Client: The target is the energy transducer TonB from Shewanella: MDKATQHCQVIGNMRPWSVDQEQRPLFRAVPGYPIQYARMSREGWVNVEVTVNEQGFVSHVEVLDSKGGKQFETETVKAVSKWRYAPKFVDGKPVSAKTWSKISCTL

The starting antibody Fv is: VH: QVQLQQSGPRLVRPSQTLSLTCAISGDSISDSYSRWSWIRQSPSRGLEWLGRTYYGSKWDNDYAVSVKSRITVNPDTSRNQFTLQLNSVTPEDTALYYCARTHRRSGEGSSFAFDYWGQGTLVTVSS VL: QSALTQPASVSGSPGQSITISCTGTSSDVVNINLLNWYQQHPDKAPKVLLYEVSKRASGVSSRFSGSKSGNTASLTISGLQAEDQADYHCSSRSLTPPYVFGGGTKLTVL

A model of the two together, with the target as the first chain:
């Protein structure tokens, strides 16, 4: 079994809003593949809503839906909480804003 | 079985603050999978979501843009209840107010349906 | 709210099937996979019929079914009965605000 093929990665995002200024990811750690699920050949995905504050930090992660089990959600929330963005700007001022991301874990 | 019981005054004068309380039984307000909302209904606007409170890693809120400057939704963990406070009301705030819960199942899909509703409180704003 | 659009009214005769549509706009991010349907009789709170497009809530008759195509969800009521006369609302999870409702559809049973 080739461990190089098992991984989680970001595969979909909602369309960025506004040409004025958009949240732009600066750093996105990927979740670790849950060890127990890898041994069982279990795959899955997680859709999350990410709240990015005025400073570009992730202030909240809400799981919208998922498949494959709770450990995919746990690892996804842990990784996404460390993400960093350039914040969204409205009228030259940074604002808190939300975005959606999908993370898929395949073998 | 979850039950939501509303209380609060039914007549409020313009410019005053509308305050309602929703008491929860059969669930904990601090359940990390539950979100606690206020929703109102009027003939001209239909069902309108106003705001929510919830406990994730900390207590947090989301509010509708239309009322964001005037609304506060607060949990009261000691009484297992949450409140709506809507400031500076006008006759356009006359509506039937509901509290409601969404509850997300973990690990397999998700549901953001309002599965339990309070009985409703008709609040009239008039002088 | 313009994020979810429903017809204002629909009518049908007993025994017929009717369909109520709920369409999300392309300008807002509405997660159609999390779309829900509620039935509301006069003077009562809404009651969930369907969630996640097609899943029936506990105790809901199989006469109620749901589907989606593109960004439109549909509620179908087969074998229409007099007690089905009510208001029907769709709702979904969206980006901002987190929950949106359609304008509602009044079903009249002729």
């Amino acid at each position: 079994m080739d461990k190089a093929t098992q991984h989680c990665q970001v595969i979909g995002n909602m369309r960025p809003w506004s040409v004025d200024q958009e949240q732009r990811p600066l750093f996105r750690a990927v979740p670790g593949y849950p060890i127990q699920y890898a041994r069982m050949s279990r795959e899955g995905w997680v859709n999350v809503e990410v709240t990015v504050n005025e400073q570009g930090f992730v202030s909240h992660v809400e799981v919208l839906d998922s498949k494959g089990g709770k450990q995919f959600e746990t690892e996804t929330v842990k990784a996404v909480s460390k993400w960093r963005y350039a914040p969204k700007f409205v009228d030259g001022k940074p604002v808190s804003a939300k975005t959606w991301s999908k993370i898929s874990c395949t073998l | 079985q979850v039950q939501l019981q509303q209380s609060g005054p039914r007549l409020v004068r313009p410019s005053q603050t509308l305050s309602l309380t929703c008491a929860i039984s059969g669930d904990s307000i601090s359940d990390s999978y539950s979100r606690w909302s206020w929703i109102r209904q009027s003939p001209s606007r239909g069902l309108e979501w106003l705001g929510r409170t919830y406990y994730g890693s900390k207590w947090d809120n989301d509010y509708a843009v239309s009322v964001k400057s005037r609304i506060t939704v607060n949990p009261d963990t000691s009484r297992n209840q949450f409140t709506l406070q809507l400031n500076s009301v006008t006759p356009e705030d006359t509506a039937l107010y509901y509290c409601a819960r969404t509850h997300r199942r973990s690990g397999e899909g998700s549901s953001f349906a309002f599965d339990y509703w309070g009985q409703g409180t008709l609040v009239t704003v008039s002088s | 709210q313009s994020a979810l659009t429903q017809p204002a009214s629909v009518s049908g005769s007993p025994g017929q099937s009717i369909t109520i549509s709920c369409t999300g706009t392309s300008s807002d991010v509405v997660n159609i996979n999390l779309l829900n349907w509620y039935q509301q009789h006069p003077d009562k709170a809404p009651k969930v019929l369907l969630y996640e497009v097609s899943k029936r809530a506990s105790g809901v008759s199989s006469r109620f079914s749901g589907s989606k195509s593109g960004n439109t969800a549909s509620l179908t009521i087969s074998g229409l009965q007099a007690e089905d006369q009510a208001d029907y609302h769709c709702s979904s999870r969206s980006l901002t605000p987190p929950y949106v409702f359609g304008g509602g559809t009044k079903l009249t049973v002729l």

Where do they meet?

Consultant: The site centres on the target strand from His60 to Lys67, with Glu49, Lys98, Trp100 and the helical Glu73 nearby. Antibody residues carry H: or L: for heavy or light chain, target residues have no prefix, and numbering is sequential along each chain. Every structure and outcome here is a computed prediction, untested by experiment.

Client: The first step is L:L34H + L:R93E. What happens?

Consultant: L:Leu34 grazes Leu64 and Asp65, while L:Arg93, in CDR-L3, forms salt bridges with Glu49 and Glu62 and rests against Leu64. The variant is a far poorer predicted binder, with no reliable pose. A glutamate facing two target carboxylates probably turns attraction into repulsion, though either mutation could contribute.

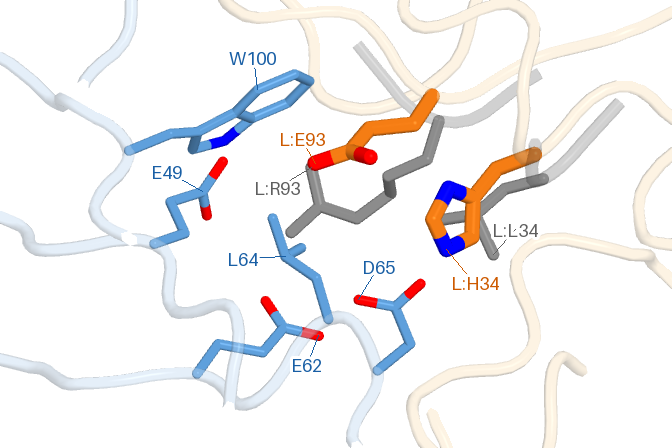
L:R93E + L:L34H near Glu49, Glu62 and Leu64, with old side chains gray, new ones orange and target residues blue. Throughout, dashed lines are the polar contacts of just the one model drawn; the description keeps to bonds found in a majority of the models.

Client: What about H:E108H + H:F112Y + L:R93Y?

Consultant: In CDR-H3, H:Glu108 brushes Ser66 and H:Phe112 lies against Leu64, as does L:Arg93. The set is predicted to impair binding. Its placement is uncertain, but tyrosine cannot supply the charge that pairs with Glu49 and Glu62.

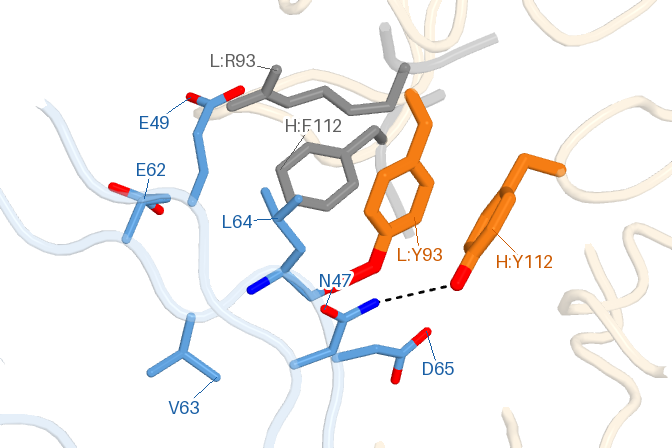
L:R93Y + H:F112Y beside target Glu49, Glu62 and Leu64.

Client: And H:R104Y + L:R93Y?

Consultant: Besides L:Arg93, this replaces H:Arg104 of CDR-H3, which contacts Val63 and pairs with Glu73. It underperforms badly in silico. No dependable pose emerges, plausibly because both loops lose their salt bridges.

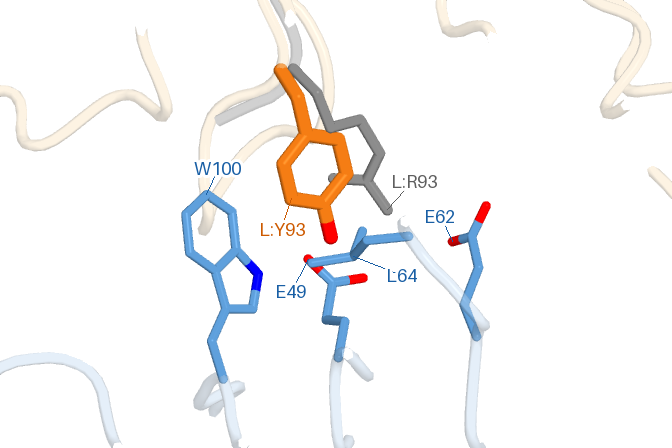
L:R93Y with target Glu49, Glu62, Leu64 and Trp100.

Client: How does L:N31S + L:R93Y fare?

Consultant: L:Asn31, in CDR-L1, leans on Trp100. Predicted affinity is much lower. The new contacts are unclear; the shorter serine may miss the indole ring, compounding the arginine's loss.

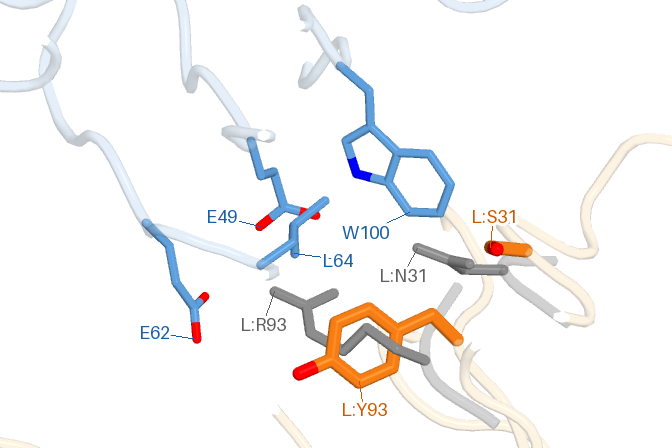
L:R93Y + L:N31S near target Glu49, Glu62 and Trp100.

Client: Suppose the pair is L:L34F + L:R93Y.

Consultant: L:Leu34 has only marginal contact with Leu64 and Asp65. This pair is predicted to be harmful. Without a trustworthy pose, I can only infer that extra aromatic bulk does not make up for the missing salt bridges.

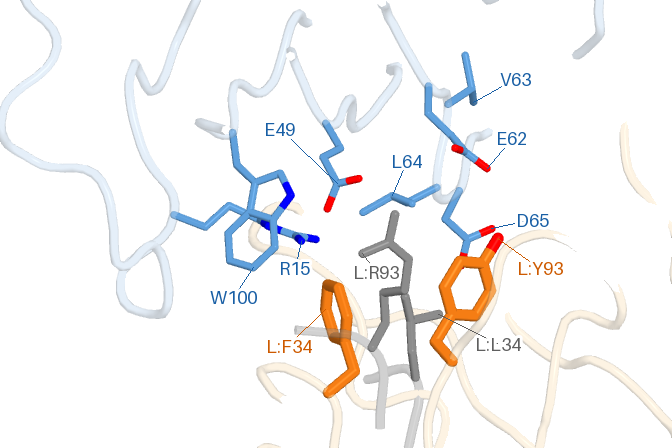
L:R93Y + L:L34F among target Glu49, Glu62, Leu64 and Asp65.

Client: What does H:R104E + L:S27Y do?

Consultant: H:Arg104 is the partner of Glu73, and L:Ser27 skims Arg15 and Trp17. The step is predicted to impair binding severely. The geometry is unresolved, but repulsion between the new glutamate and Glu73 is a reasonable suspect.

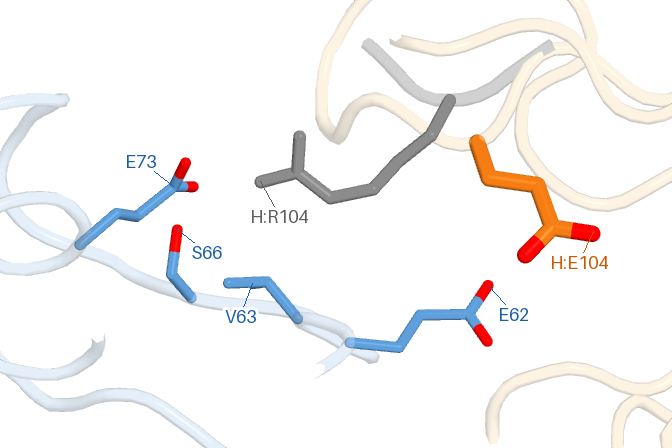
H:R104E with target Glu62, Val63, Ser66 and Glu73.

Client: Next is H:H103G + H:D115Q + L:L95M.

Consultant: Neither CDR-H3 residue touches the target consistently, whereas L:Leu95 nestles against Glu49, Lys98, Thr99 and Trp100. This is a poorer predicted binder, with no settled pose. Glycine might loosen the heavy loop, or flexible methionine might fit less snugly than leucine.

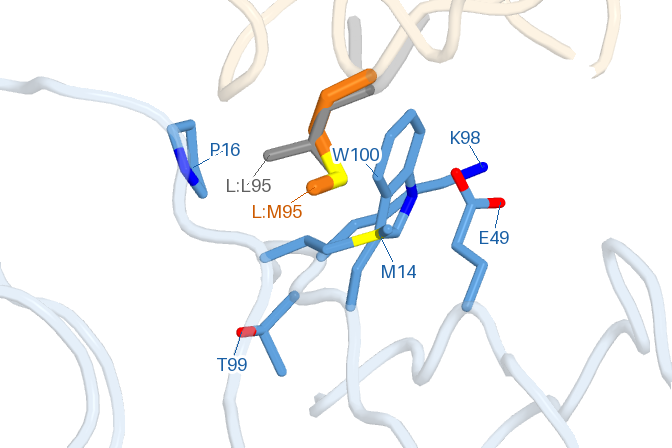
L:L95M beside target Glu49, Lys98, Thr99 and Trp100.

Client: And L:R93Y + L:S94A + L:P98V, all in CDR-L3?

Consultant: Beside the salt-bridging L:Arg93, L:Ser94 just reaches Glu49 and Trp100, and L:Pro98 makes no lasting contact. Predicted affinity is far lower. The variant cannot be placed reliably; losing proline's rigidity may add to the cost of losing the charge.

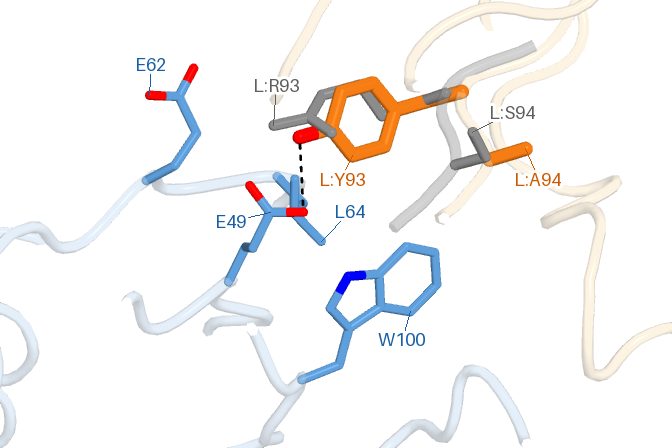
L:R93Y + L:S94A near target Glu49, Glu62 and Trp100.

Client: What about H:H103M + H:S106T + L:L95F?

Consultant: H:His103 has no stable partner, H:Ser106 hydrogen-bonds to Glu73, and L:Leu95 sits by Lys98 and Trp100. The combination is predicted to be very harmful. Larger side chains could crowd those two contacts, but no reliable pose supports that guess.

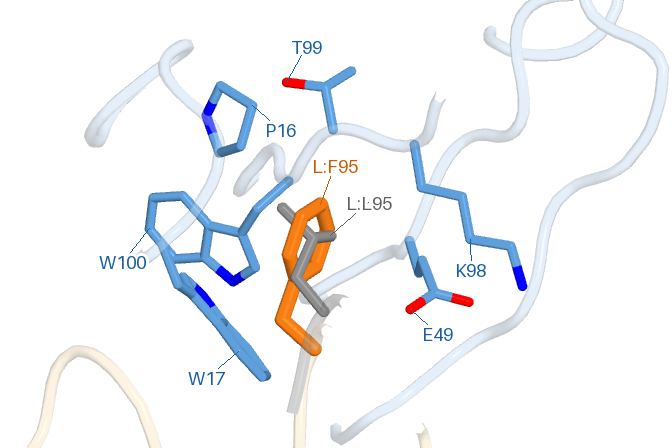
L:L95F with target Pro16, Glu49, Lys98 and Trp100.

Client: How about H:S106R + H:E108Y + L:N31D?

Consultant: The original residues respectively bond to Glu73, brush Ser66 and lean on Trp100. The variant underperforms heavily in silico. Its contacts are uncertain, though the aspartate may be unwelcome near this acidic surface, and CDR-H3 may not accommodate the added bulk.

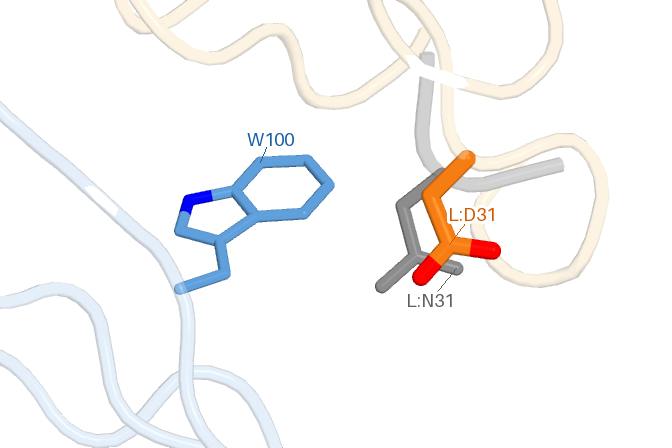
L:N31D beside target Trp100.

Client: What follows from H:R52Y + H:F112Y?

Consultant: H:Arg52, in CDR-H2, pairs with Glu62 but lies near the like-charged Lys98; H:Phe112 contacts Leu64. The step is predicted to be harmless, without benefit, so the start remains the current lead. H:Tyr52 makes no steady contact, while H:Tyr112 keeps Leu64 and adds hydrogen bonds to Glu62 and the Val63 backbone. Those bonds and the relieved repulsion may offset the lost salt bridge.

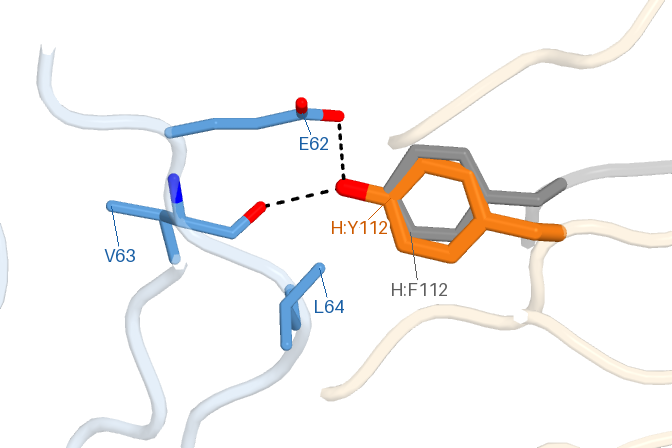
H:F112Y with target Glu62, Val63 and Leu64.

Client: And H:G56E + L:V29G?

Consultant: H:Gly56, in CDR-H2, has no regular contact, and L:Val29 grazes Trp100. This is a far better predicted binder and becomes the current lead. H:Glu56 lies against Val63 and hydrogen-bonds to its backbone, while L:Gly29 lightly meets Pro16 and Trp17.

The pose also shifts. H:Arg35 and H:Tyr54 settle against Glu62 and H:Asp60 bonds to His60, while L:Asn31 leaves Trp100 and L:Arg93 leaves Leu64. A side chain that reaches the strand's backbone probably helps, but glycine may also let CDR-L1 rearrange, so the credit cannot be divided.

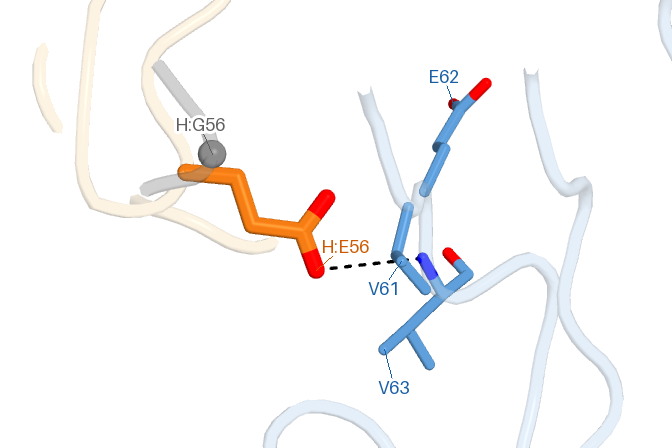
H:G56E alongside target Val61, Glu62 and Val63.

Client: From there, what does H:E56Q + H:D60Y + H:E108S do?

Consultant: H:Glu56 holds Val63, H:Asp60 touches and bonds to His60, and H:Glu108 now lacks a steady partner. The variant outperforms the current lead in silico, and all three mutations carry forward. H:Gln56 bonds to the backbones of Val61 and Val63 and rests on Glu62 and Val63. An amide both donates and accepts hydrogen bonds, which likely suits a strand edge, and it brings no negative charge near Glu62. H:Tyr60 lies against His60 without the hydrogen bond, H:Ser108 stays free, and H:Arg104 loses a bond to the Val63 backbone.

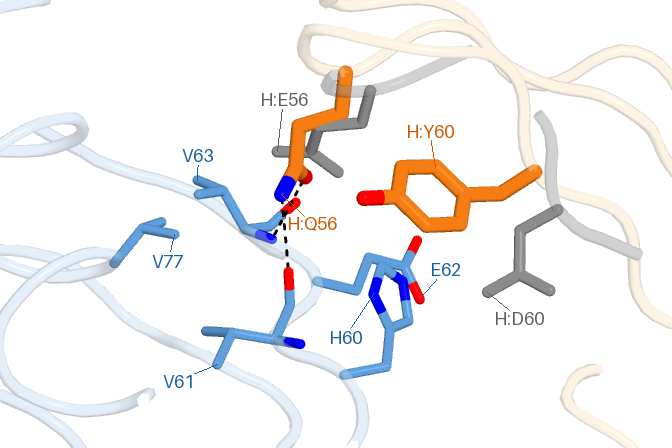
H:E56Q + H:D60Y along target His60, Val61, Glu62 and Val63.

Client: What about H:Y60N + L:R93Y?

Consultant: H:Tyr60 covers His60, and L:Arg93 bridges Glu49 and Glu62 while leaning on Trp100. Predicted affinity is much lower. H:Asn60 hardly reaches His60. L:Tyr93 hydrogen-bonds to Glu49 and contacts Leu64 and Trp100, but the salt bridges are gone, and H:Arg35 and H:Gln56 lose some of their hold on the strand. The missing charge is a likely cause, perhaps alongside weaker packing at His60.

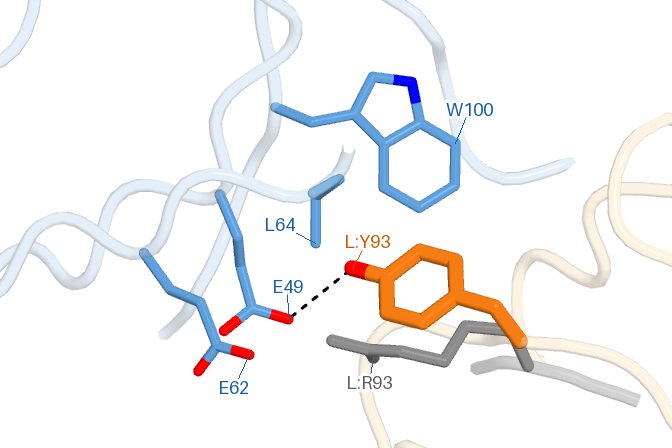
L:R93Y amid target Glu49, Glu62, Leu64 and Trp100.

Client: How does H:Y60L + H:G107S + L:G29E compare?

Consultant: H:Tyr60 meets His60, H:Gly107 shares a backbone-to-backbone hydrogen bond with Ser66, and L:Gly29 skims Pro16 and Trp17. The step is predicted to be harmful. H:Leu60 still contacts His60, but H:Ser107 and L:Glu29 have no steady partners. Glycine may permit a loop shape that the Ser66 bond needs.

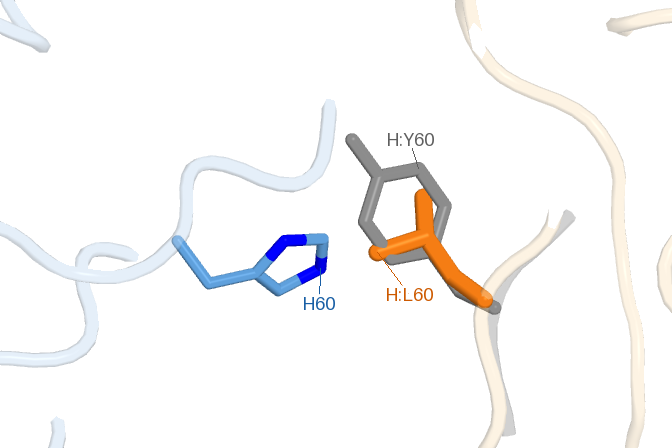
H:Y60L beside target His60.

Client: And H:R105T + L:S27Q + L:T96E?

Consultant: The old residues only graze Asp65, Ser18 and Lys98, respectively. Predicted affinity is about unchanged, and the current lead stays. H:Thr105 and L:Glu96 keep those faint contacts, L:Gln27 has none, and L:Leu95 picks up Trp17. These peripheral positions seem to contribute little.

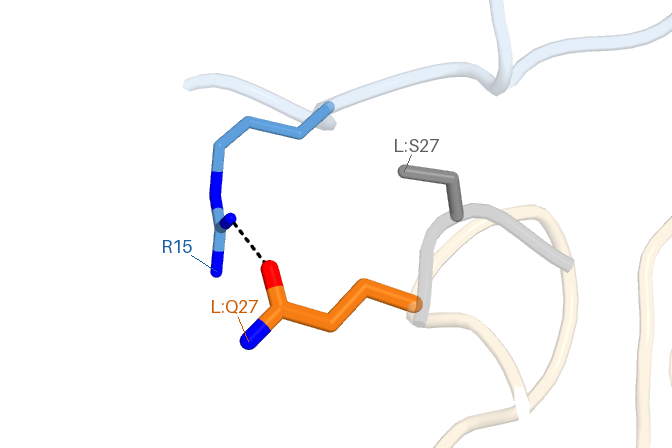
L:S27Q with target Arg15.

Client: What happens with H:S108K + L:G29Q + L:L95D?

Consultant: H:Ser108 is free, L:Gly29 brushes Pro16 and Trp17, and L:Leu95 sits against Pro16, Lys98 and Trp100. The set is predicted to be harmless but no better, and is not kept. H:Lys108 grazes Asp65, L:Gln29 grazes Trp17, and L:Asp95 rests on Trp17 and Lys98. H:Phe112 gains Trp100 while the framework's H:Asp62 loses its salt bridge to Lys98, so gains and losses may cancel.

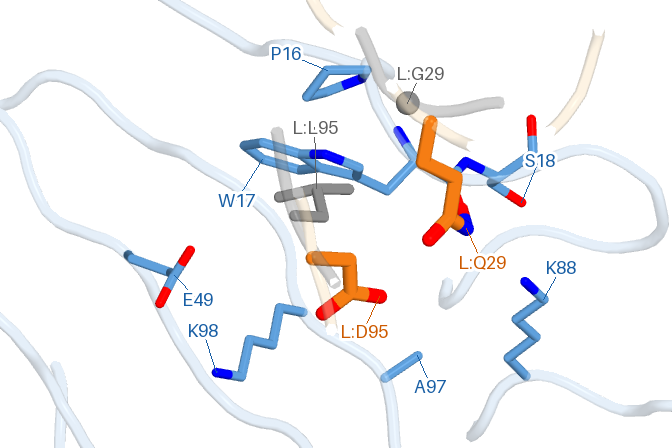
L:L95D + L:G29Q near target Pro16, Trp17 and Lys98.

Client: Which design ranks highest overall?

Consultant: The one carrying H:G56Q + H:D60Y + H:E108S + L:V29G, a far better predicted binder than the start, with a confidently modelled interface: VH: QVQLQQSGPRLVRPSQTLSLTCAISGDSISDSYSRWSWIRQSPSRGLEWLGRTYYQSKWYNDYAVSVKSRITVNPDTSRNQFTLQLNSVTPEDTALYYCARTHRRSGSGSSFAFDYWGQGTLVTVSS VL: QSALTQPASVSGSPGQSITISCTGTSSDGVNINLLNWYQQHPDKAPKVLLYEVSKRASGVSSRFSGSKSGNTASLTISGLQAEDQADYHCSSRSLTPPYVFGGGTKLTVL

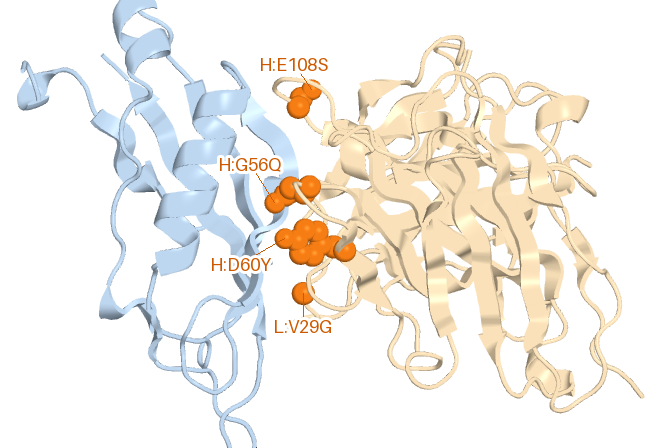
The whole final complex, with the target pale blue, the binder pale orange and side chains that differ from the start as orange spheres.

Client: So what does this target want from a binder?

Consultant: The predictions favor arginines facing its glutamates: L:Arg93 at Glu49 and Glu62, H:Arg104 at Glu73, and H:Arg35 and H:Arg52 at Glu62. They also favor hydrogen bonds to the strand's backbone, from an amide at H:56 to Val61 and Val63, and from a glycine at H:107 to Ser66. Aromatic and aliphatic side chains surround these, with H:Tyr54 and H:Tyr60 at His60, H:Phe112 on Leu64, and L:Leu34 and L:Leu95 on Trp100.

They argue against acidic or aromatic replacements for L:Arg93 and H:Arg104, and suggest caution with H:Gly107. H:52, L:95 and peripheral positions such as H:105 and H:108 tolerate change in some combinations. Because every step combines mutations, each preference remains an inference.